Designing a nanobody against a DUF1934 protein

The target is a DUF1934 domain-containing protein from Staphylococcaceae.

Target sequence: MDKKETMYRINQVVDMNGERKRYEQTVTAEVLERKDRYLRYTEQLDDYEIDVVMRVGDDFIKIQRRGIINMNFHFQQGETTDTFYESPAGKHHFRINTIVLDIGEVAIEIRYELYDHNGKLGDYHYKIRKVG

Starting nanobody, numbered sequentially along the chain: QVQLQESGGGLVQAGGSLRLSCAASGSKFDIYLVGWYRQAPGKQRELVAHSFRNDEPGYADSVKGRFTISRDNAKNTVYLQMNSLKPEDTAVYYCNAQTPDFIRSEGMYWGQGTQVTVSS

A model of the two together, with the target as the first chain:
């Protein structure tokens, strides 16, 4: 079983409260190929590190984030899934509605909406692509 | 893009009260998880109280019954009412706002802090 380190560029667009924000980062991920593809990488959030495991299946993506913020994501085309945002301030229930899930060999695109029990919080566009 | 400004700190005798304010600008924060943290010298920042939309607020055990967080979304402002203050409440108090997000995009916003000093 070969583990390889591969660089990925992540682009995100967040549209909340009538404001659109764009983010870009480059991460080095350990990539493990089995039935599904697994990417392991670390994100820096201010003074904190967040460990990320992304599982890429044929028609779904699952993301586990651990650190000062814990969340588990399940993206599946046309489905709404439950998730919990856990931080030092507690645990909060949200729902993810996956609008577009496009899984390619070198790039993945996800468009989704985030909801709580009071309604929609925002629209999100996430793209991760292999560099090089 | 969210800027937070705390006010209301100062010197107070044990048993006294203070009310801290945190005014937000640059974005409405009514969908943000907003909280008060404090940091005493040589210690890590610790959560004091938090508020999210219409959910029940949460408190650290050390301040339950003495501190109350509230928010005024029309004024984009969060308050911390601190009653029955003790010397161990002495710290710099920080306002914090976080956007819940499934894939990390934006971190936490912090104010500059306001000093609270409780004397014996």
């Amino acid at each position: 079983m070969d583990k390889k380190e591969t660089m990925y560029r992540i682009n995100q667009v967040v549209d909340m409260n009538g404001e659109r924000k764009r983010y870009e980062q480059t991460v080095t991920a350990e990539v493990l190929e089995r039935k599904d593809r697994y990417l392991r990488y670390t994100e820096q959030l201010d003074d904190y590190e967040i460990d990320v495991v992304m599982r890429v299946g044929d028609d779904f993506i699952k993301i586990q984030r651990r650190g000062i913020i814990n969340m588990n994501f399940h993206f599946q085309q046309g489905e709404t899934t439950d998730t919990f945002y856990e931080s030092p301030a507690g645990k909060h229930h949200f729902r993810i509605n996956t609008i577009v899930l496009d899984i390619g060999e070198v790039a993945i695109e996800i468009r989704y909406e985030l909801y709580d029990h009071n309604g929609k919080l925002g629209d999100y566009h996430y793209k991760i692509r292999k560099v090089g | 893009q969210v800027q937070l400004q705390e006010s209301g700190g100062g010197l107070v005798q044990a048993g006294g009260s203070l009310r801290l304010s945190c005014a937000a600008s640059g974005s409405k924060f009514d969908i943000y998880l907003v909280g008060w943290y404090r940091q005493a010298p040589g210690k890590q920042r610790e959560l004091v109280a938090h508020s999210f939309r219409n959910d029940e607020p949460g408190y650290a055990d050390s301040v339950k019954g003495r501190f109350t967080i509230s928010r005024d979304n029309a004024k984009n402002t969060v308050y911390l009412q601190m009653n029955s203050l003790k010397p161990e409440d002495t710290a710099v108090y920080y306002c914090n706002a976080q956007t819940p997000d499934f894939i990390r995009s934006e971190g936490m916003y912090w104010g500059q802090g306001t000093q609270v000093t409780v004397s014996s």

All structures here are computer models, and every effect on binding is predicted from them rather than measured.

Trial 1. What happens on changing the binder's leucine 33 to phenylalanine in CDR1 and aspartate 101 to methionine in CDR3?

Result: The predicted effect is neutral, so the starting sequence remains the working design. Phe33 keeps the contact with target His92 and trades Ala89 for the rings of Tyr85 and Phe94. Met101 lies against target Phe73, whereas the aspartate met Tyr124. These more hydrophobic contacts bring no net advantage.

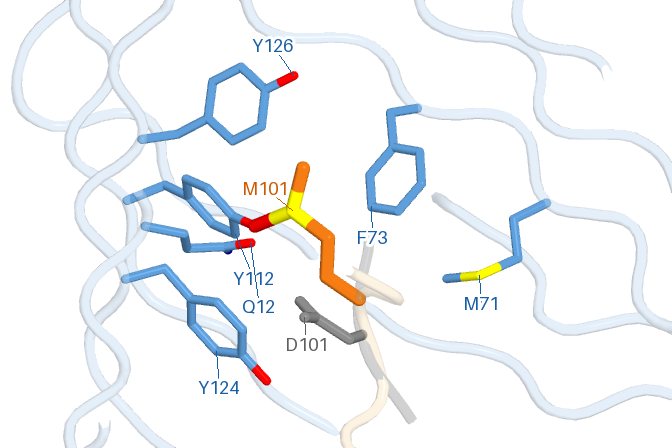
Aspartate 101 to methionine, with the old side chain gray, the new one orange and target residues, including Phe73 and Tyr124, blue. The close-ups each come from a single predicted structure, whose polar contacts are dashed; the text goes by what most predictions agree on, which may be fewer bonds.

Trial 2. What comes of changing arginine 104 to serine and serine 105 to glycine, both in the binder's CDR3?

Result: Predicted binding hardly changes, and the pair is dropped. Removing Arg104 takes a positive charge away from target Arg65 but also gives up packing against that residue and Leu45. Ser104 and Gly105 only graze the target, so reduced repulsion and lost packing may cancel.

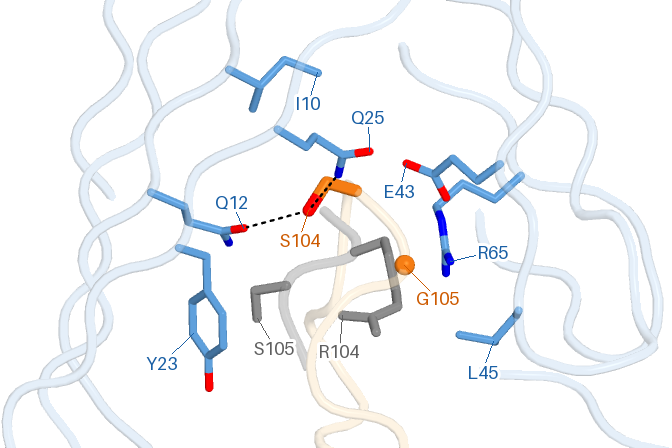
Arginine 104 to serine and serine 105 to glycine, with target Gln12, Tyr23, Leu45 and Arg65.

Trial 3. How does the binder fare with isoleucine 103 to serine alongside serine 105 to glycine?

Result: The predicted effect is neutral, and neither is kept. Ser103 still meets target Tyr126, loses Gln12 and uses its hydroxyl to hydrogen-bond with Glu43. Gly105 gives up the contact with target Tyr23. The new bond may offset the reduced packing.

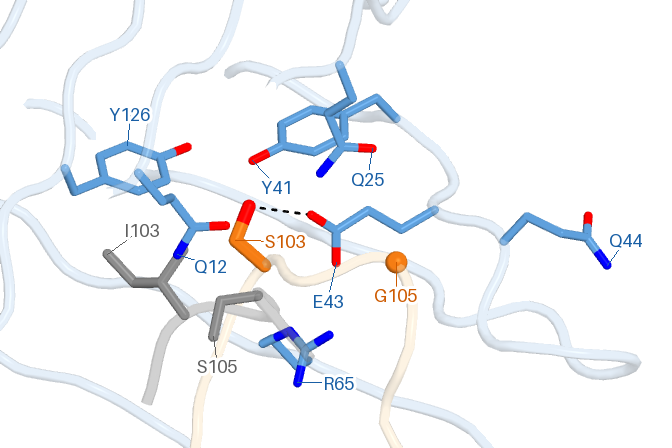
Isoleucine 103 to serine and serine 105 to glycine, with target Gln12, Glu43 and Tyr126.

Trial 4. In the binder's CDR2, what follows from phenylalanine 52 to tyrosine with arginine 53 to histidine?

Result: The prediction is about level, leaving the working design unchanged. Tyr52 stays against target Phe94, leaves His92 and hydrogen-bonds to Asp116. The shorter, mostly uncharged His53 loses the salt bridge to that same aspartate, so one polar interaction may simply replace another.

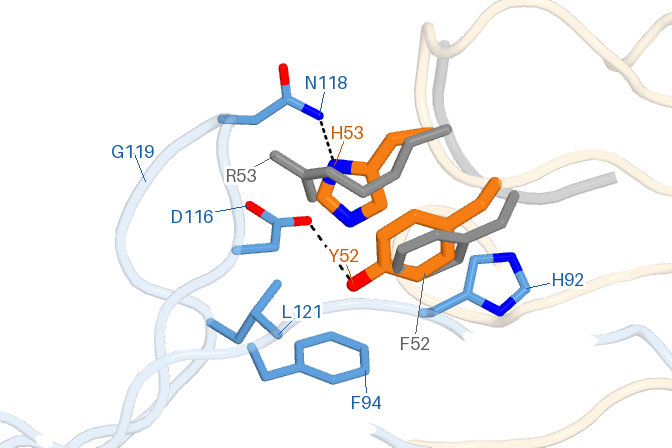
Phenylalanine 52 to tyrosine and arginine 53 to histidine, with target His92, Phe94 and Asp116.

Trial 5. What does isoleucine 31 to threonine do in the binder's CDR1?

Result: The predicted effect is positive, and Thr31 enters the working design. Isoleucine rested against target Met16 and Asn17. Threonine is similarly branched but carries a hydroxyl, and it hydrogen-bonds to Asn17 while also touching target Leu121. Giving that amide a polar partner is a likely reason for the gain, though the backbone of binder Ser105 also picks up a bond to target Glu43.

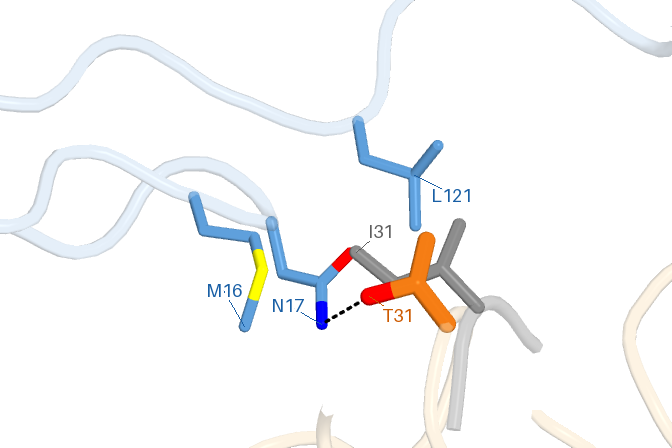
Isoleucine 31 to threonine, with target Met16, Asn17 and Leu121.

Trial 6. What is the effect of aspartate 55 to leucine in the binder's CDR2?

Result: The predicted effect is strongly negative, and Asp55 stays. Its carboxylate hydrogen-bonds to His117 and Asn118 in a target loop, which a leucine side chain cannot do. That loss is a plausible cause, but the variant cannot be placed reliably on the target, so its contacts are unknown.

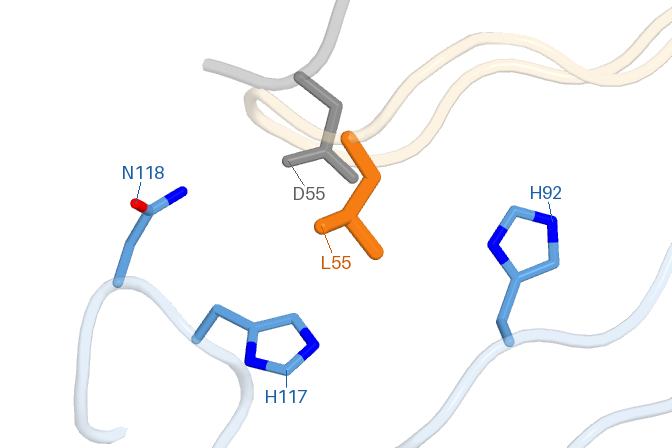
Aspartate 55 to leucine, with target His92, His117 and Asn118.

Trial 7. How does the binder respond to threonine 99 to proline and aspartate 101 to glycine in CDR3?

Result: Together they have a positive predicted effect, and both are carried forward. Pro99 sits against target Met16 as threonine did, and Gly101, like the aspartate it replaces, makes only glancing contacts. Elsewhere, binder Tyr37 reaches target Ile68, binder His50 bonds to target Ser87, and binder Asp55 exchanges target His117 for His92, while some other contacts lapse. Rigid proline and flexible glycine may reshape the loop and reseat the binder, but their contributions cannot be separated.

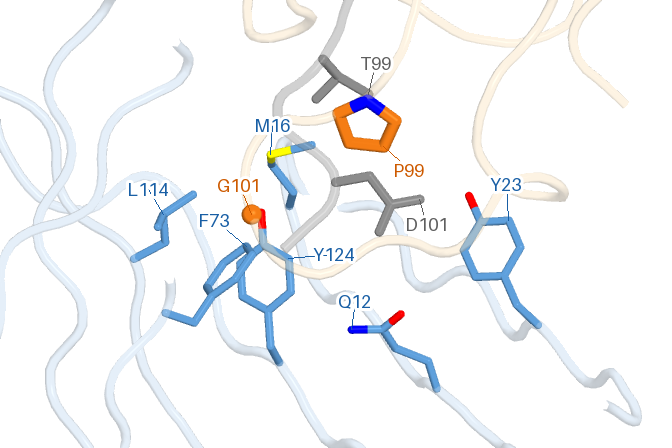
Threonine 99 to proline and aspartate 101 to glycine, with target Met16, Phe73 and Tyr124.

Trial 8. What happens with the binder's arginine 104 to serine on its own?

Result: The predicted effect is positive, so Ser104 is adopted. The arginine, by now lying against target Ile10 and Gln25, gives way to a serine whose backbone hydrogen-bonds to target Gln12. Binder Gly26 gains a backbone bond to target Lys21, and binder Glu106 meets target Tyr23. A small side chain may let this version of the loop settle better. The neutral outcome in trial 2 could reflect the accompanying glycine or the earlier background.

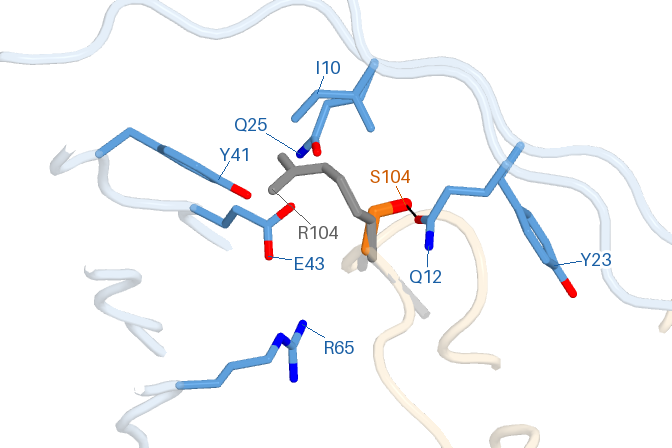
Arginine 104 to serine, with target Ile10, Gln12 and Gln25.

Trial 9. What comes of proline 99 to glycine with isoleucine 103 to glutamine in the binder's CDR3?

Result: A large negative effect is predicted, and both are rejected. Gly99 loses the packing against target Met16. Gln103 retains the backbone bond to target Arg65 but leaves Tyr23 and Tyr124 for Val14. Hydrogen bonds from binder Gly26, Gln39 and His50 disappear as others form, suggesting a wider shift. A looser loop or poorer hydrophobic packing could be responsible, although polar serine was tolerated at 103 in trial 3.

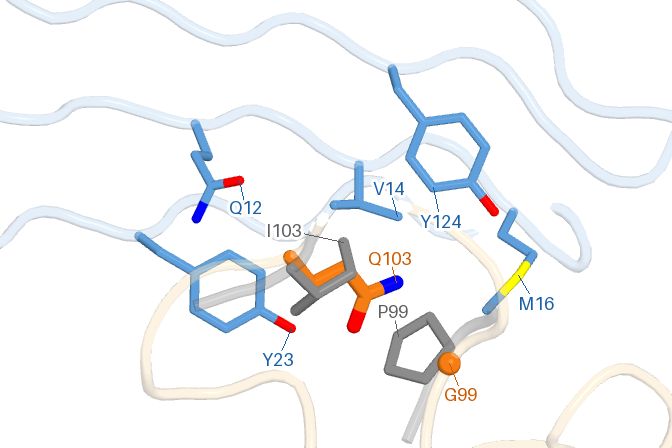
Proline 99 to glycine and isoleucine 103 to glutamine, with target Val14, Met16, Tyr23 and Tyr124.

Trial 10. What does arginine 53 to glutamine do in the binder's CDR2?

Result: The effect is predicted to be neutral, and Arg53 remains. Glutamine replaces the salt bridge to target Asp116 with a hydrogen bond and loses the contact with Leu121. As in trial 4, the positive charge appears dispensable.

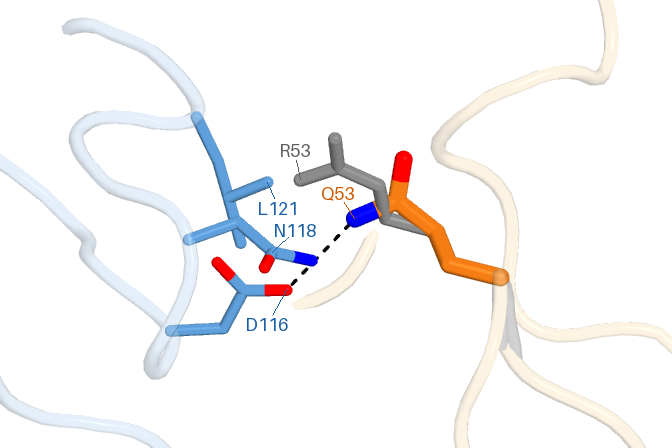
Arginine 53 to glutamine, with target Asp116, Asn118 and Leu121.

Trial 11. How does the binder fare with phenylalanine 52 to serine in CDR2 and phenylalanine 102 to serine in CDR3?

Result: Little change is predicted, and the working design stands. Ser52 hydrogen-bonds to target His92 but loses Phe94, Asp116 and Leu121. Ser102 bonds to target Gln12 while giving up a largely hydrophobic patch that includes Ile63, Phe73 and Tyr126. New contacts from binder Asn54, Asp55 and Pro99 may compensate, but they do not fully explain why so much packing can be spared.

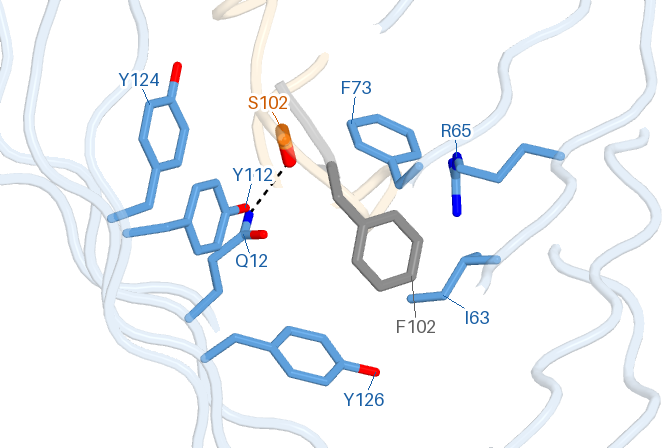
Phenylalanine 102 to serine, with target Gln12, Ile63, Phe73 and Tyr126.

Trial 12. What follows from the binder's threonine 31 to asparagine in CDR1 and isoleucine 103 to leucine in CDR3?

Result: The pair has a neutral predicted effect and is set aside. Asn31 reproduces threonine's contacts, including the hydrogen bond to target Asn17, consistent with a preference for a small polar residue. Leu103 moves from target Tyr23 and Tyr124 to Ile63, Phe73, Phe75, Tyr112 and Tyr126, yet the broader packing yields no evident benefit.

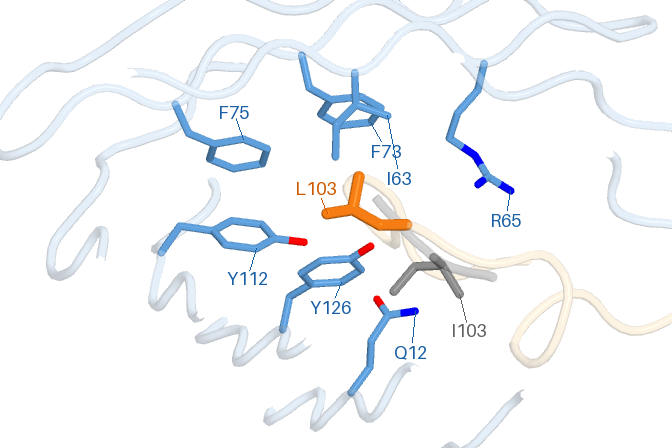
Isoleucine 103 to leucine, with target Ile63, Phe73, Phe75, Tyr112 and Tyr126.

Trial 13. What is the effect of glycine 107 to isoleucine in the binder's CDR3?

Result: The predicted effect is negative, so Gly107 is retained. Isoleucine presses against target Tyr23, which glycine only brushed, and binder Glu106 gains a salt bridge to target Arg65. However, binder Gly26, Leu33 and Gln39 lose their respective contacts with target Lys21, Phe94 and Asp47. A branched residue may force a loop shape that gains locally at the expense of the overall fit.

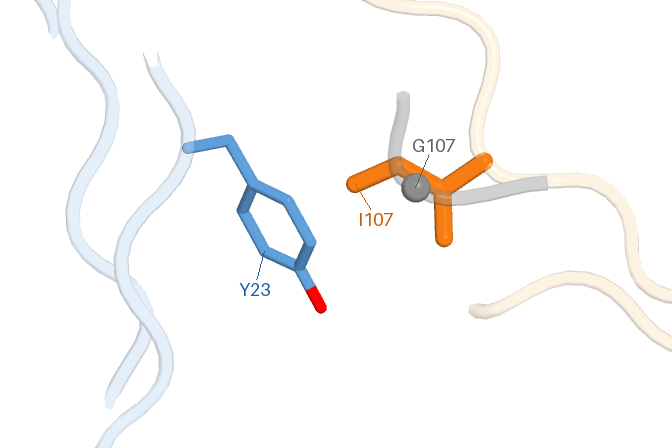
Glycine 107 to isoleucine, with target Tyr23.

Trial 14. How does the binder respond to leucine 33 to isoleucine in CDR1 and glutamate 106 to glutamine in CDR3?

Result: A positive effect is predicted, and both join the working design. Ile33 keeps target Tyr85 and Phe94 while releasing His92. The uncharged Gln106 keeps target Tyr23 and adds Gln25. Binder His50 and Trp110 gain packing, although binder Ile103 loses its backbone bond to target Arg65. Altered branching at 33, removal of charge at 106, or both may improve the fit, since neither is tested alone.

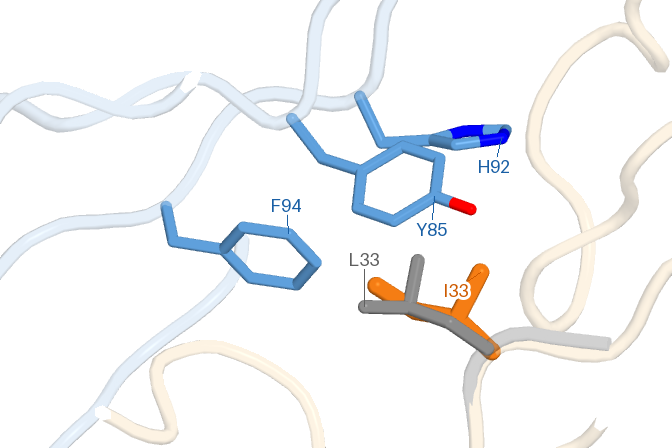
Leucine 33 to isoleucine, with target Tyr85, His92 and Phe94.

Trial 15. What happens with the binder's phenylalanine 102 to serine on its own?

Result: The predicted effect is neutral, and Phe102 stays. Its ring now lies against target Gln12, Val14, Tyr23 and Tyr124, whereas serine offers a hydrogen bond to Gln12. Binder Pro99 takes up contact with target Val14, and binder Ile103 regains its bond to target Arg65, so neighbouring residues may make up for the missing ring.

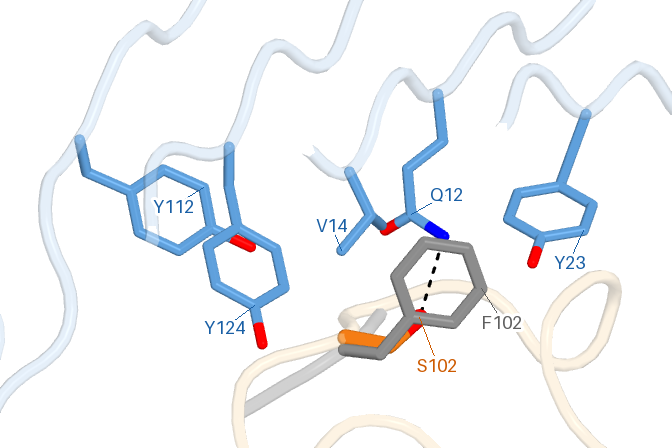
Phenylalanine 102 to serine, with target Gln12, Val14, Tyr23 and Tyr124.

The best design overall comes from trial 14. Its substitutions are isoleucine 31 to threonine, leucine 33 to isoleucine, threonine 99 to proline, aspartate 101 to glycine, arginine 104 to serine and glutamate 106 to glutamine. Relative to the start, their predicted effect is strongly positive, and the interface is modelled with confidence.

Final sequence: QVQLQESGGGLVQAGGSLRLSCAASGSKFDTYIVGWYRQAPGKQRELVAHSFRNDEPGYADSVKGRFTISRDNAKNTVYLQMNSLKPEDTAVYYCNAQPPGFISSQGMYWGQGTQVTVSS

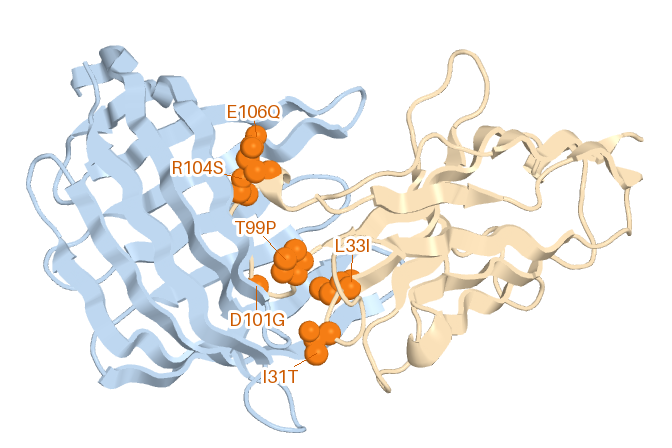
The final complex, with the target pale blue, the binder pale orange and side chains that differ from the start as orange spheres.

The predictions favor a binder that covers the target's hydrophobic strands and supplies polar partners to the neighbouring loops. In CDR3, Pro100 rests on target Met16, Phe94 and Leu114, while Ile103 occupies the aromatic patch around target Phe73, Tyr112 and Tyr126. The preferred loop pairs Pro99 with Gly101, has a small serine at 104 and keeps Gly107.

Outside CDR3, they favor a small hydrogen-bonding side chain at binder position 31, facing target Asn17, and aspartate at 55, which joins binder His50 in bonding to target His92. Binder Ile33, against target Tyr85 and Phe94, is favored in combination with binder Gln106. The binder's charge at 53 and ring at 102 appear replaceable, despite their prominent contacts.

The predictions argue against giving the binder leucine at 55, isoleucine at 107, or glycine at 99 together with glutamine at 103. Added local packing is a poor guide to predicted binding here, so each substitution is best judged by its effect on the whole interface.